# Designing a minibinder against a KNR4-like protein

At the very end of the target's chain sat a tyrosine, offering a binder an aromatic ring to lean on. The target was a putative cell wall assembly/cell proliferation coordinating protein, KNR4-like, from Flavobacteriaceae. Every structure and binding effect here came from computation, and none from measurement.

The target sequence: MNLDEIITHWKKSGIKLNDASSVNEILELEEILKFKFPSSFKYLYSRINGFKDYDSNEHMFTIYPLERIKIEYFDNQNINFIPFCDYLVNSHQIGFSKLDSKIYINYITEKNFNDIVANTFEESLIEIINNSDKIY

The 64-residue starting binder: PPPFPEEPNLVIAANVKEFLAEHSGQVSRAFLERMRKVVEELADESGLEDLKEALEALKEVLAQ

Folding the sequences together gives this model.
Amino acid sequence: MNLDEIITHWKKSGIKLNDASSVNEILELEEILKFKFPSSFKYLYSRINGFKDYDSNEHMFTIYPLERIKIEYFDNQNINFIPFCDYLVNSHQIGFSKLDSKIYINYITEKNFNDIVANTFEESLIEIINNSDKIY
Amino acid sequence: PPPFPEEPNLVIAANVKEFLAEHSGQVSRAFLERMRKVVEELADESGLEDLKEALEALKEVLAQ
């Protein structure tokens, strides 16, 4: 399943998606976070800007628009974690580690994150769509 | 979903209750039904009173 198929899957599932982000919005976020997003992330957000209006999939996972990624990053105590997804309205988050660019779970009550979801952004979206045990 | 330590389920219960108090009018009924289904499964699996309370709050919102 590639990124275009992922977007189509969300649309067919009835999930509301925000319109595309601009290249400048993505680059500005990279500067603010001091982190370079992988090409798969930039491709996705150049097509759609996360889920609209707190919408979620059937298992209550939400993909954040860029502005919410920024807000949630600065609300976290660990500056090495960049969240792009949550479960059950911020019960836990899924995001990048700035240290290795891999995808982890961050349990909000813990100081550190150690639970890997996937090695790449695209793989993490597939785990989320498949409701993998790795995202809980 | 796999079993959790008790602490994540307590965080879930608190977050659901807070979300309902602040944002229930900003989301669709379909969203609230999806949330109810997931919260009910978690309450049944864990037996935690806090999750049962969150579930009851959610049912009240869905009732009207």

The binder met that tyrosine, Tyr136, with its opening loop, and the rest of the site with its first two helices. A script chose the mutations, applying them to the best design so far, the incumbent. Mutated positions always belong to the binder.

## 1. Leu42Met

Leu42Met left computed binding about level, so the start remained the incumbent. In helix 2, leucine had only grazed the target's Tyr87 and Leu88. Flexible methionine settled against Leu88, with no evident benefit.

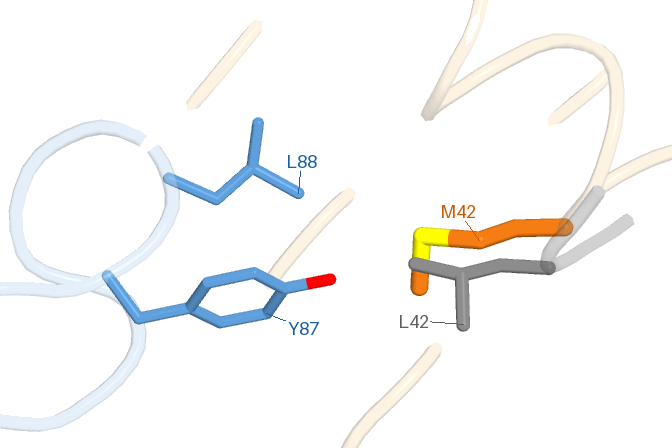
Leu42Met near Tyr87 and Leu88, with the old side chain gray, the new one orange and target residues blue. Only one of the repeated predictions is pictured each time, with dashes for its possible hydrogen bonds; a bond that most other predictions lack is treated as absent in the text.

## 2. Phe19Leu

With Phe19Leu, computed binding went down. The ring on helix 1 had bridged the target's Tyr54 and Val89. Leucine reached only Val89, which the binder's Met35 stopped touching. Being hydrophobic was apparently not enough here.

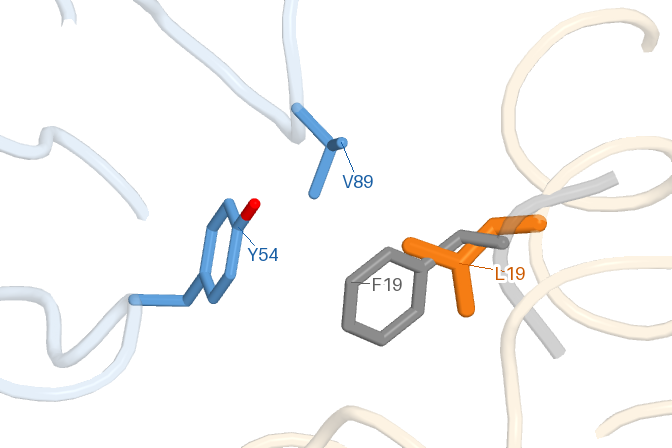
Phe19Leu beside the target's Tyr54 and Val89.

## 3. Phe4Trp and Val38Trp

Together, Phe4Trp and Val38Trp were predicted to destabilize the complex severely. Phe4, in the opening loop, had rested on the target's Tyr136, and Val38, in helix 2, on His59, Met60 and Leu88. The variant could not be placed reliably. Crowding was plausible, but neither tryptophan could be singled out.

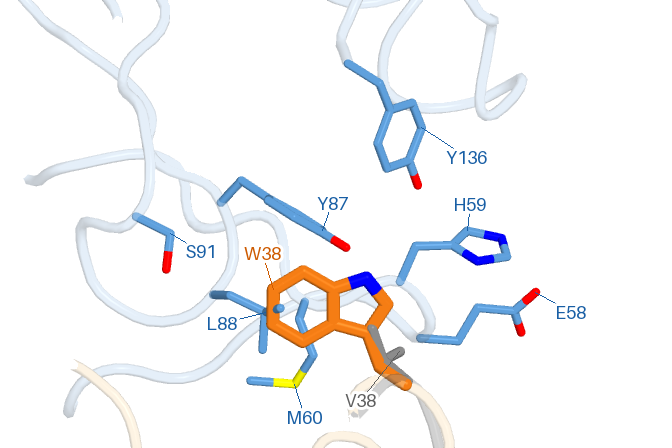
Val38Trp, laid onto the earlier pose, near the target's His59, Met60, Tyr87 and Leu88.

## 4. Phe19Gln

Phe19Gln sent computed binding sharply down. No trustworthy pose emerged. Polar glutamine fared worse than leucine, suggesting that the target's Tyr54 and Val89 needed a broad, nonpolar partner.

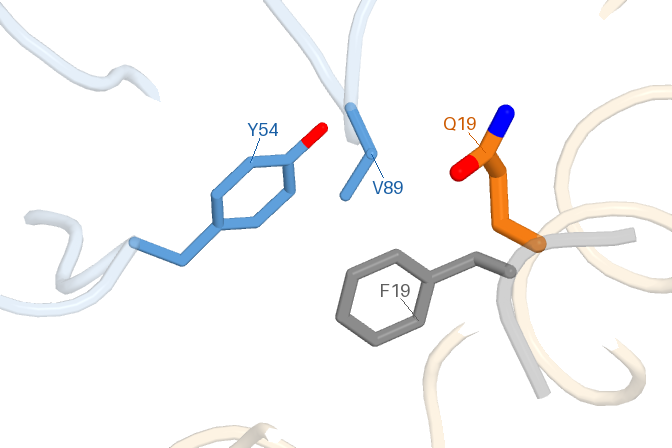
Phe19Gln with the target's Tyr54 and Val89.

## 5. Asn15Ile

Asn15Ile made little predicted difference and was not kept. From helix 1, asparagine had hydrogen-bonded to the backbone of the target's Val89 and Asn90. Isoleucine packed against Val89 and Ser91 instead, while the binder's Phe31 reached Val89 and its Arg34 bonded to Ser56. These gains may have offset the lost bonds.

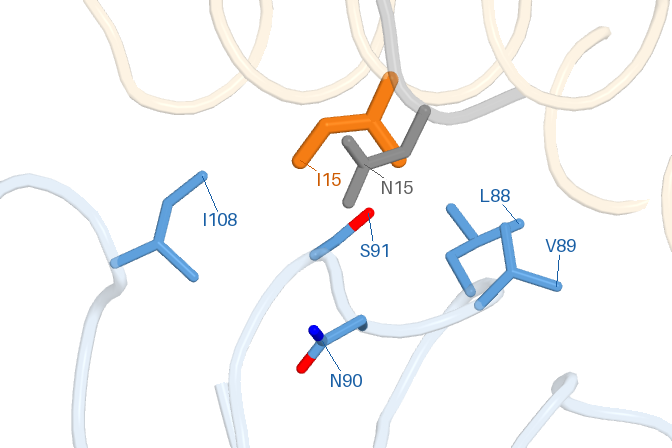
Asn15Ile beside the target's Val89, Asn90 and Ser91.

## 6. Phe4Tyr

Computed binding fell with Phe4Tyr. The ring left the target's Tyr136 to pack against His92 and hydrogen-bond with it. An added hydrogen bond did not guarantee a gain, perhaps because a hydroxyl must shed water to make one.

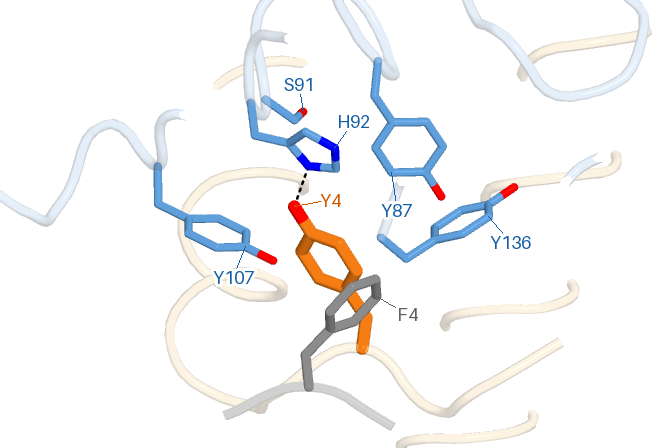
Phe4Tyr near the target's His92 and Tyr136.

## 7. Ala57Val

Ala57Val was predicted to stabilize the complex and became the incumbent. Neither side chain at this helix 3 position made lasting contact with the target, but the binder's His23 now met Tyr54. The effect was presumably indirect, perhaps through packing between the helices.

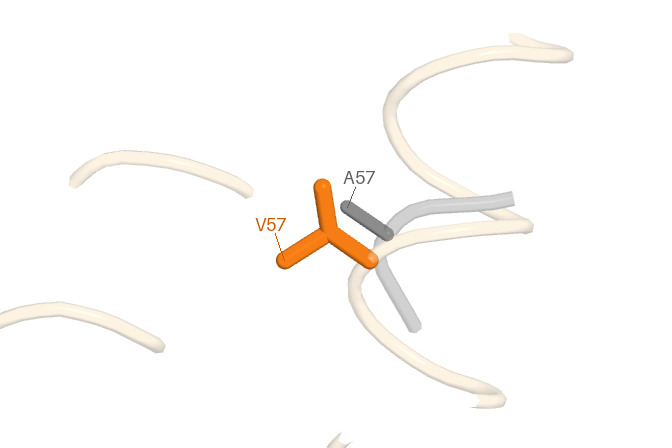
Ala57Val, with no target residue close enough to draw.

## 8. Glu6Lys

Reversing a charge with Glu6Lys lowered computed binding. Neither residue, at the start of helix 1, steadily touched the target. The binder's Val11 gained Ile108, while Phe4 lost the contact with Tyr87 that it had in the incumbent. Those shifts offered no clear explanation.

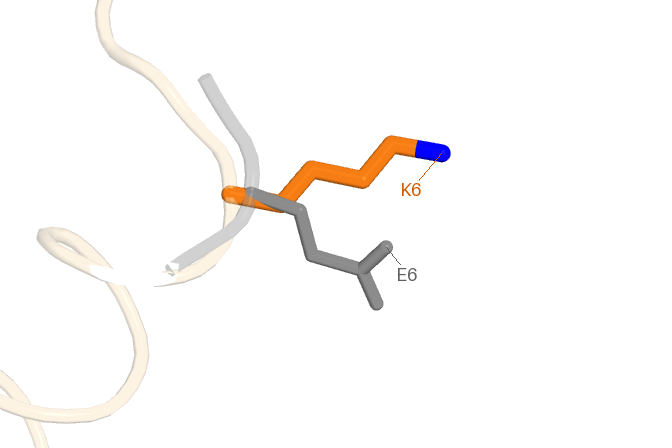
Glu6Lys, with no target residue within drawing range.

## 9. Pro2Ile

Pro2Ile was predicted to destabilize the complex. Proline had lain against the target's Tyr136, and isoleucine found no stable partner. The binder's Phe4 also lost Tyr87 and Tyr136, and His23 lost Tyr54. Proline's rigidity may have helped position the opening loop.

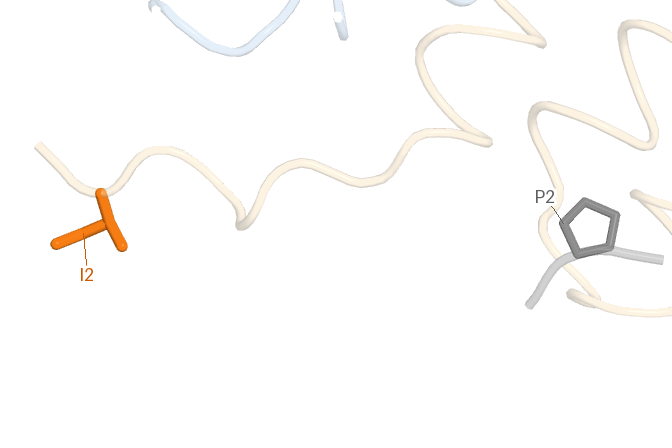
Pro2Ile, with the old binder laid onto the new pose and no target residue near enough to show.

## 10. Pro8His

With Pro8His, computed binding rose sharply, and the variant became the incumbent. Proline had made no lasting contact, whereas histidine packed against the target's Tyr107. Further along helix 1, Val11 met Ile108 and Val16 met Leu88. Both the ring contact and a better-seated helix could have contributed.

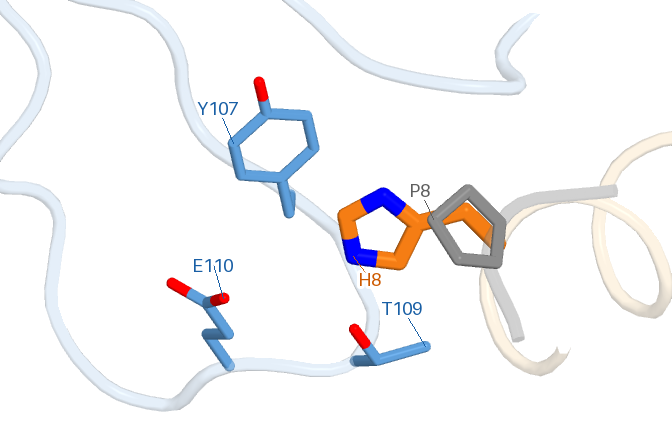
Pro8His near the target's Tyr107, Thr109 and Glu110.

## 11. Asn15Trp and Val16Met

Pairing Asn15Trp with Val16Met was predicted to destabilize the complex greatly. Asparagine had bonded to the target's Asn90 backbone; tryptophan bonded to Val89's backbone and leaned on Asn90. Methionine kept valine's contact with Leu88. Despite some gains elsewhere, the binder's Ile12 lost Leu88 and Met35 lost Val89. The combined bulk may have disturbed the hydrophobic center.

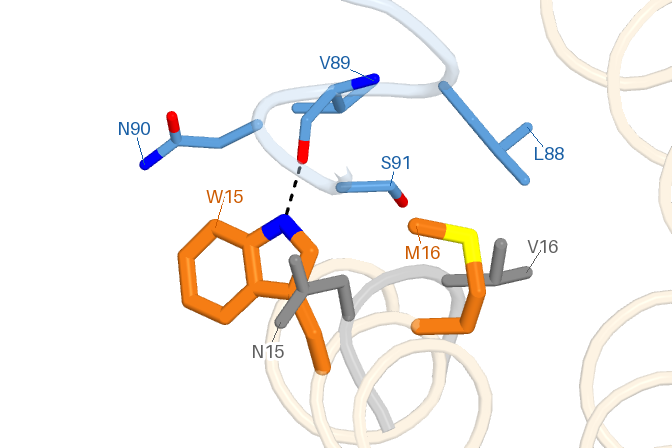
Asn15Trp and Val16Met beside the target's Leu88, Val89 and Asn90.

## 12. Leu42Ile

Computed binding hardly moved with Leu42Ile, and the incumbent stayed. Isoleucine, like leucine, only brushed the target's Tyr87 and Leu88, although the binder's Asn15 regained a bond to Val89's backbone. This rim position seemed indifferent among similar hydrophobic residues.

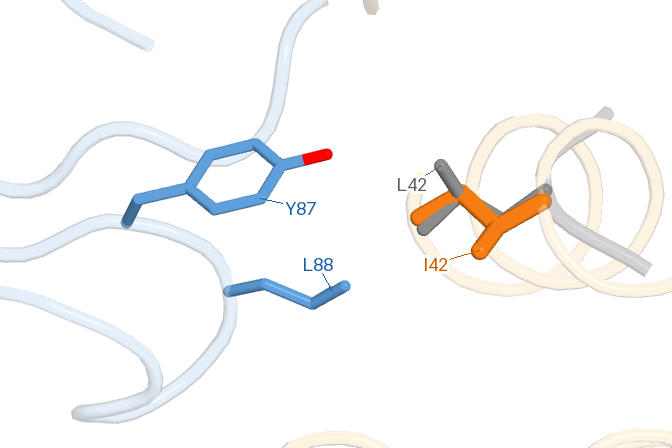
Leu42Ile near the target's Tyr87 and Leu88.

## 13. Glu7Met and Arg34Met

Glu7Met and Arg34Met together brought computed binding down. On helix 1, methionine touched the target's Thr109 as glutamate had. On helix 2, arginine's salt bridge with Asp55 and bond to Ser56's backbone disappeared, leaving methionine against Asn57 and Glu58. Losing a positive charge beside this acidic loop was the likelier cause, though it was not tested alone.

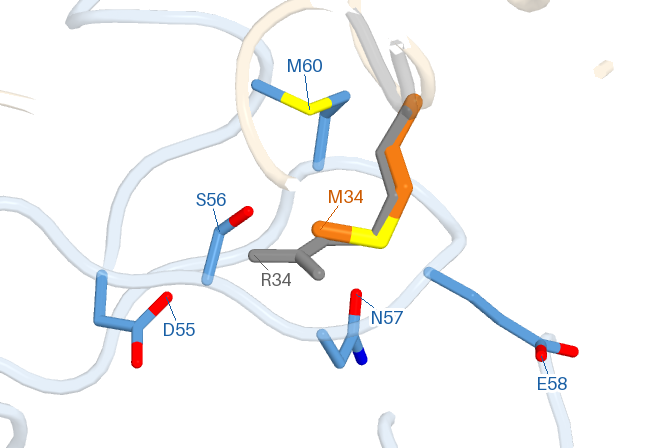
Arg34Met beside the target's Asp55, Ser56, Asn57 and Glu58.

## 14. Glu7Tyr and Leu42Gln

The combination of Glu7Tyr and Leu42Gln was predicted to destabilize the complex. Tyrosine kept the contact with the target's Thr109, and glutamine turned a glancing touch into a hydrogen bond with Tyr87. Meanwhile, the binder's leading prolines moved from Tyr136 toward Tyr107 and Glu110, and Phe4 lost Tyr87. The two mutations' effects could not be separated.

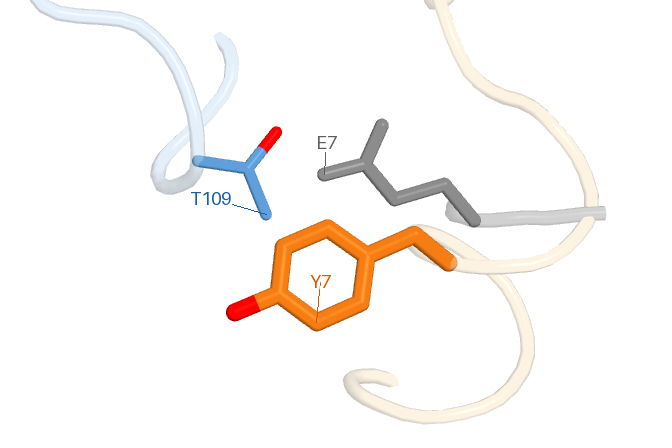
Glu7Tyr next to the target's Thr109.

## 15. Phe4Thr

Phe4Thr left predicted stability roughly unchanged and was not adopted. Phenylalanine had touched the target's Tyr87, His92 and Tyr136; threonine held none of them. The binder's prolines again left Tyr136 for Tyr107, and His8 reached Tyr87, while Val11 lost Ile108. This alternative seating apparently compensated, so the loop's move alone probably did not explain the previous variant's decline.

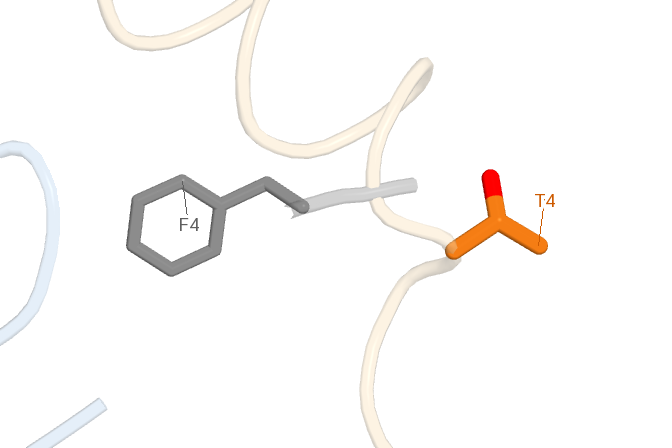
Phe4Thr, with the old binder laid onto the new pose and no target residue close enough to draw.

## 16. Gln26Ser and Met35Phe

Computed binding dropped with Gln26Ser and Met35Phe. Serine gave up glutamine's faint touch, from helix 1, on the target's Asp53 and Tyr54. In helix 2, phenylalanine added Leu88 to methionine's partners, Met60 and Val89, but the binder's Val16 lost Leu88 and Phe31 lost Asp55. The rigid ring may have displaced its neighbors, though serine could have shared responsibility.

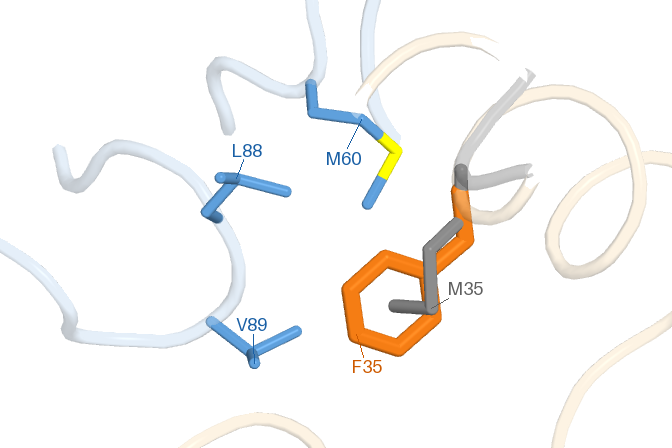
Met35Phe among the target's Met60, Leu88 and Val89.

## 17. Val38Asp and Leu58Val

Val38Asp with Leu58Val was predicted to stabilize the complex, making a new incumbent. Aspartate traded valine's packing on the target's His59, Met60 and Leu88 for a hydrogen bond to Tyr87. Position 58, in helix 3, stayed out of steady contact. The binder's Arg34 gained bonds to Ser56 and Asn57's backbone and touched Met60. Aspartate, one turn away, may have oriented that arginine, but neither mutation was isolated.

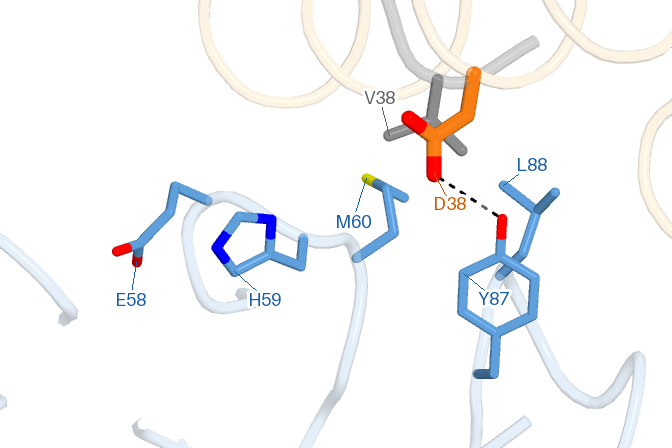
Val38Asp near the target's His59, Met60, Tyr87 and Leu88.

## What the target wanted

That incumbent was the best design overall, with far better computed binding than the start and a confidently modelled interface. It carried Pro8His, Val38Asp, Ala57Val and Leu58Val.

The final sequence: PPPFPEEHNLVIAANVKEFLAEHSGQVSRAFLERMRKDVEELADESGLEDLKEALEVVKEVLAQ

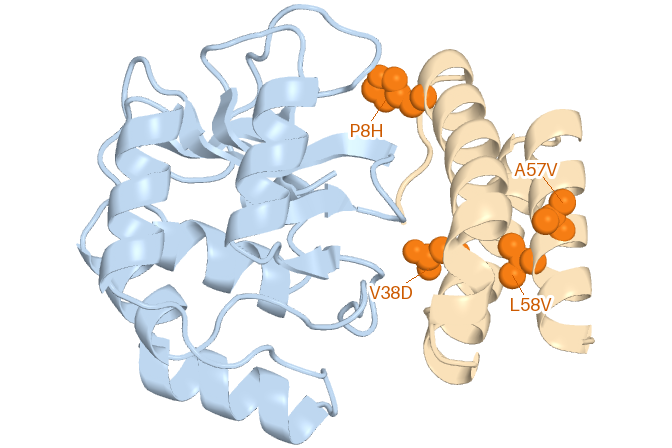
The final complex, with the target pale blue, the binder pale orange and side chains that differ from the start as orange spheres.

The predictions favored a hydrophobic center, with the binder's Ile12, Val16, Phe19, Phe31 and Met35 covering the target's Tyr54, Met60, Leu88 and Val89. Position 19 preferred its aromatic ring to a smaller or polar side chain.

Around that center, they favored histidine at binder position 8 against the target's Tyr107, and proline at 2 against Tyr136. The best design also placed arginine at 34 against Asp55 and aspartate at 38 toward Tyr87, though evidence for both came from paired mutations. Valine at 57 helped from outside the interface.

Position 4 accepted phenylalanine or threonine, 15 asparagine or isoleucine, and 42 leucine, isoleucine or methionine. The predictions argued against tyrosine at 4, lysine at 6 and, more tentatively, extra bulk at 15, 16, 35 and 38, since every variant that enlarged those central residues with a ring lost computed binding.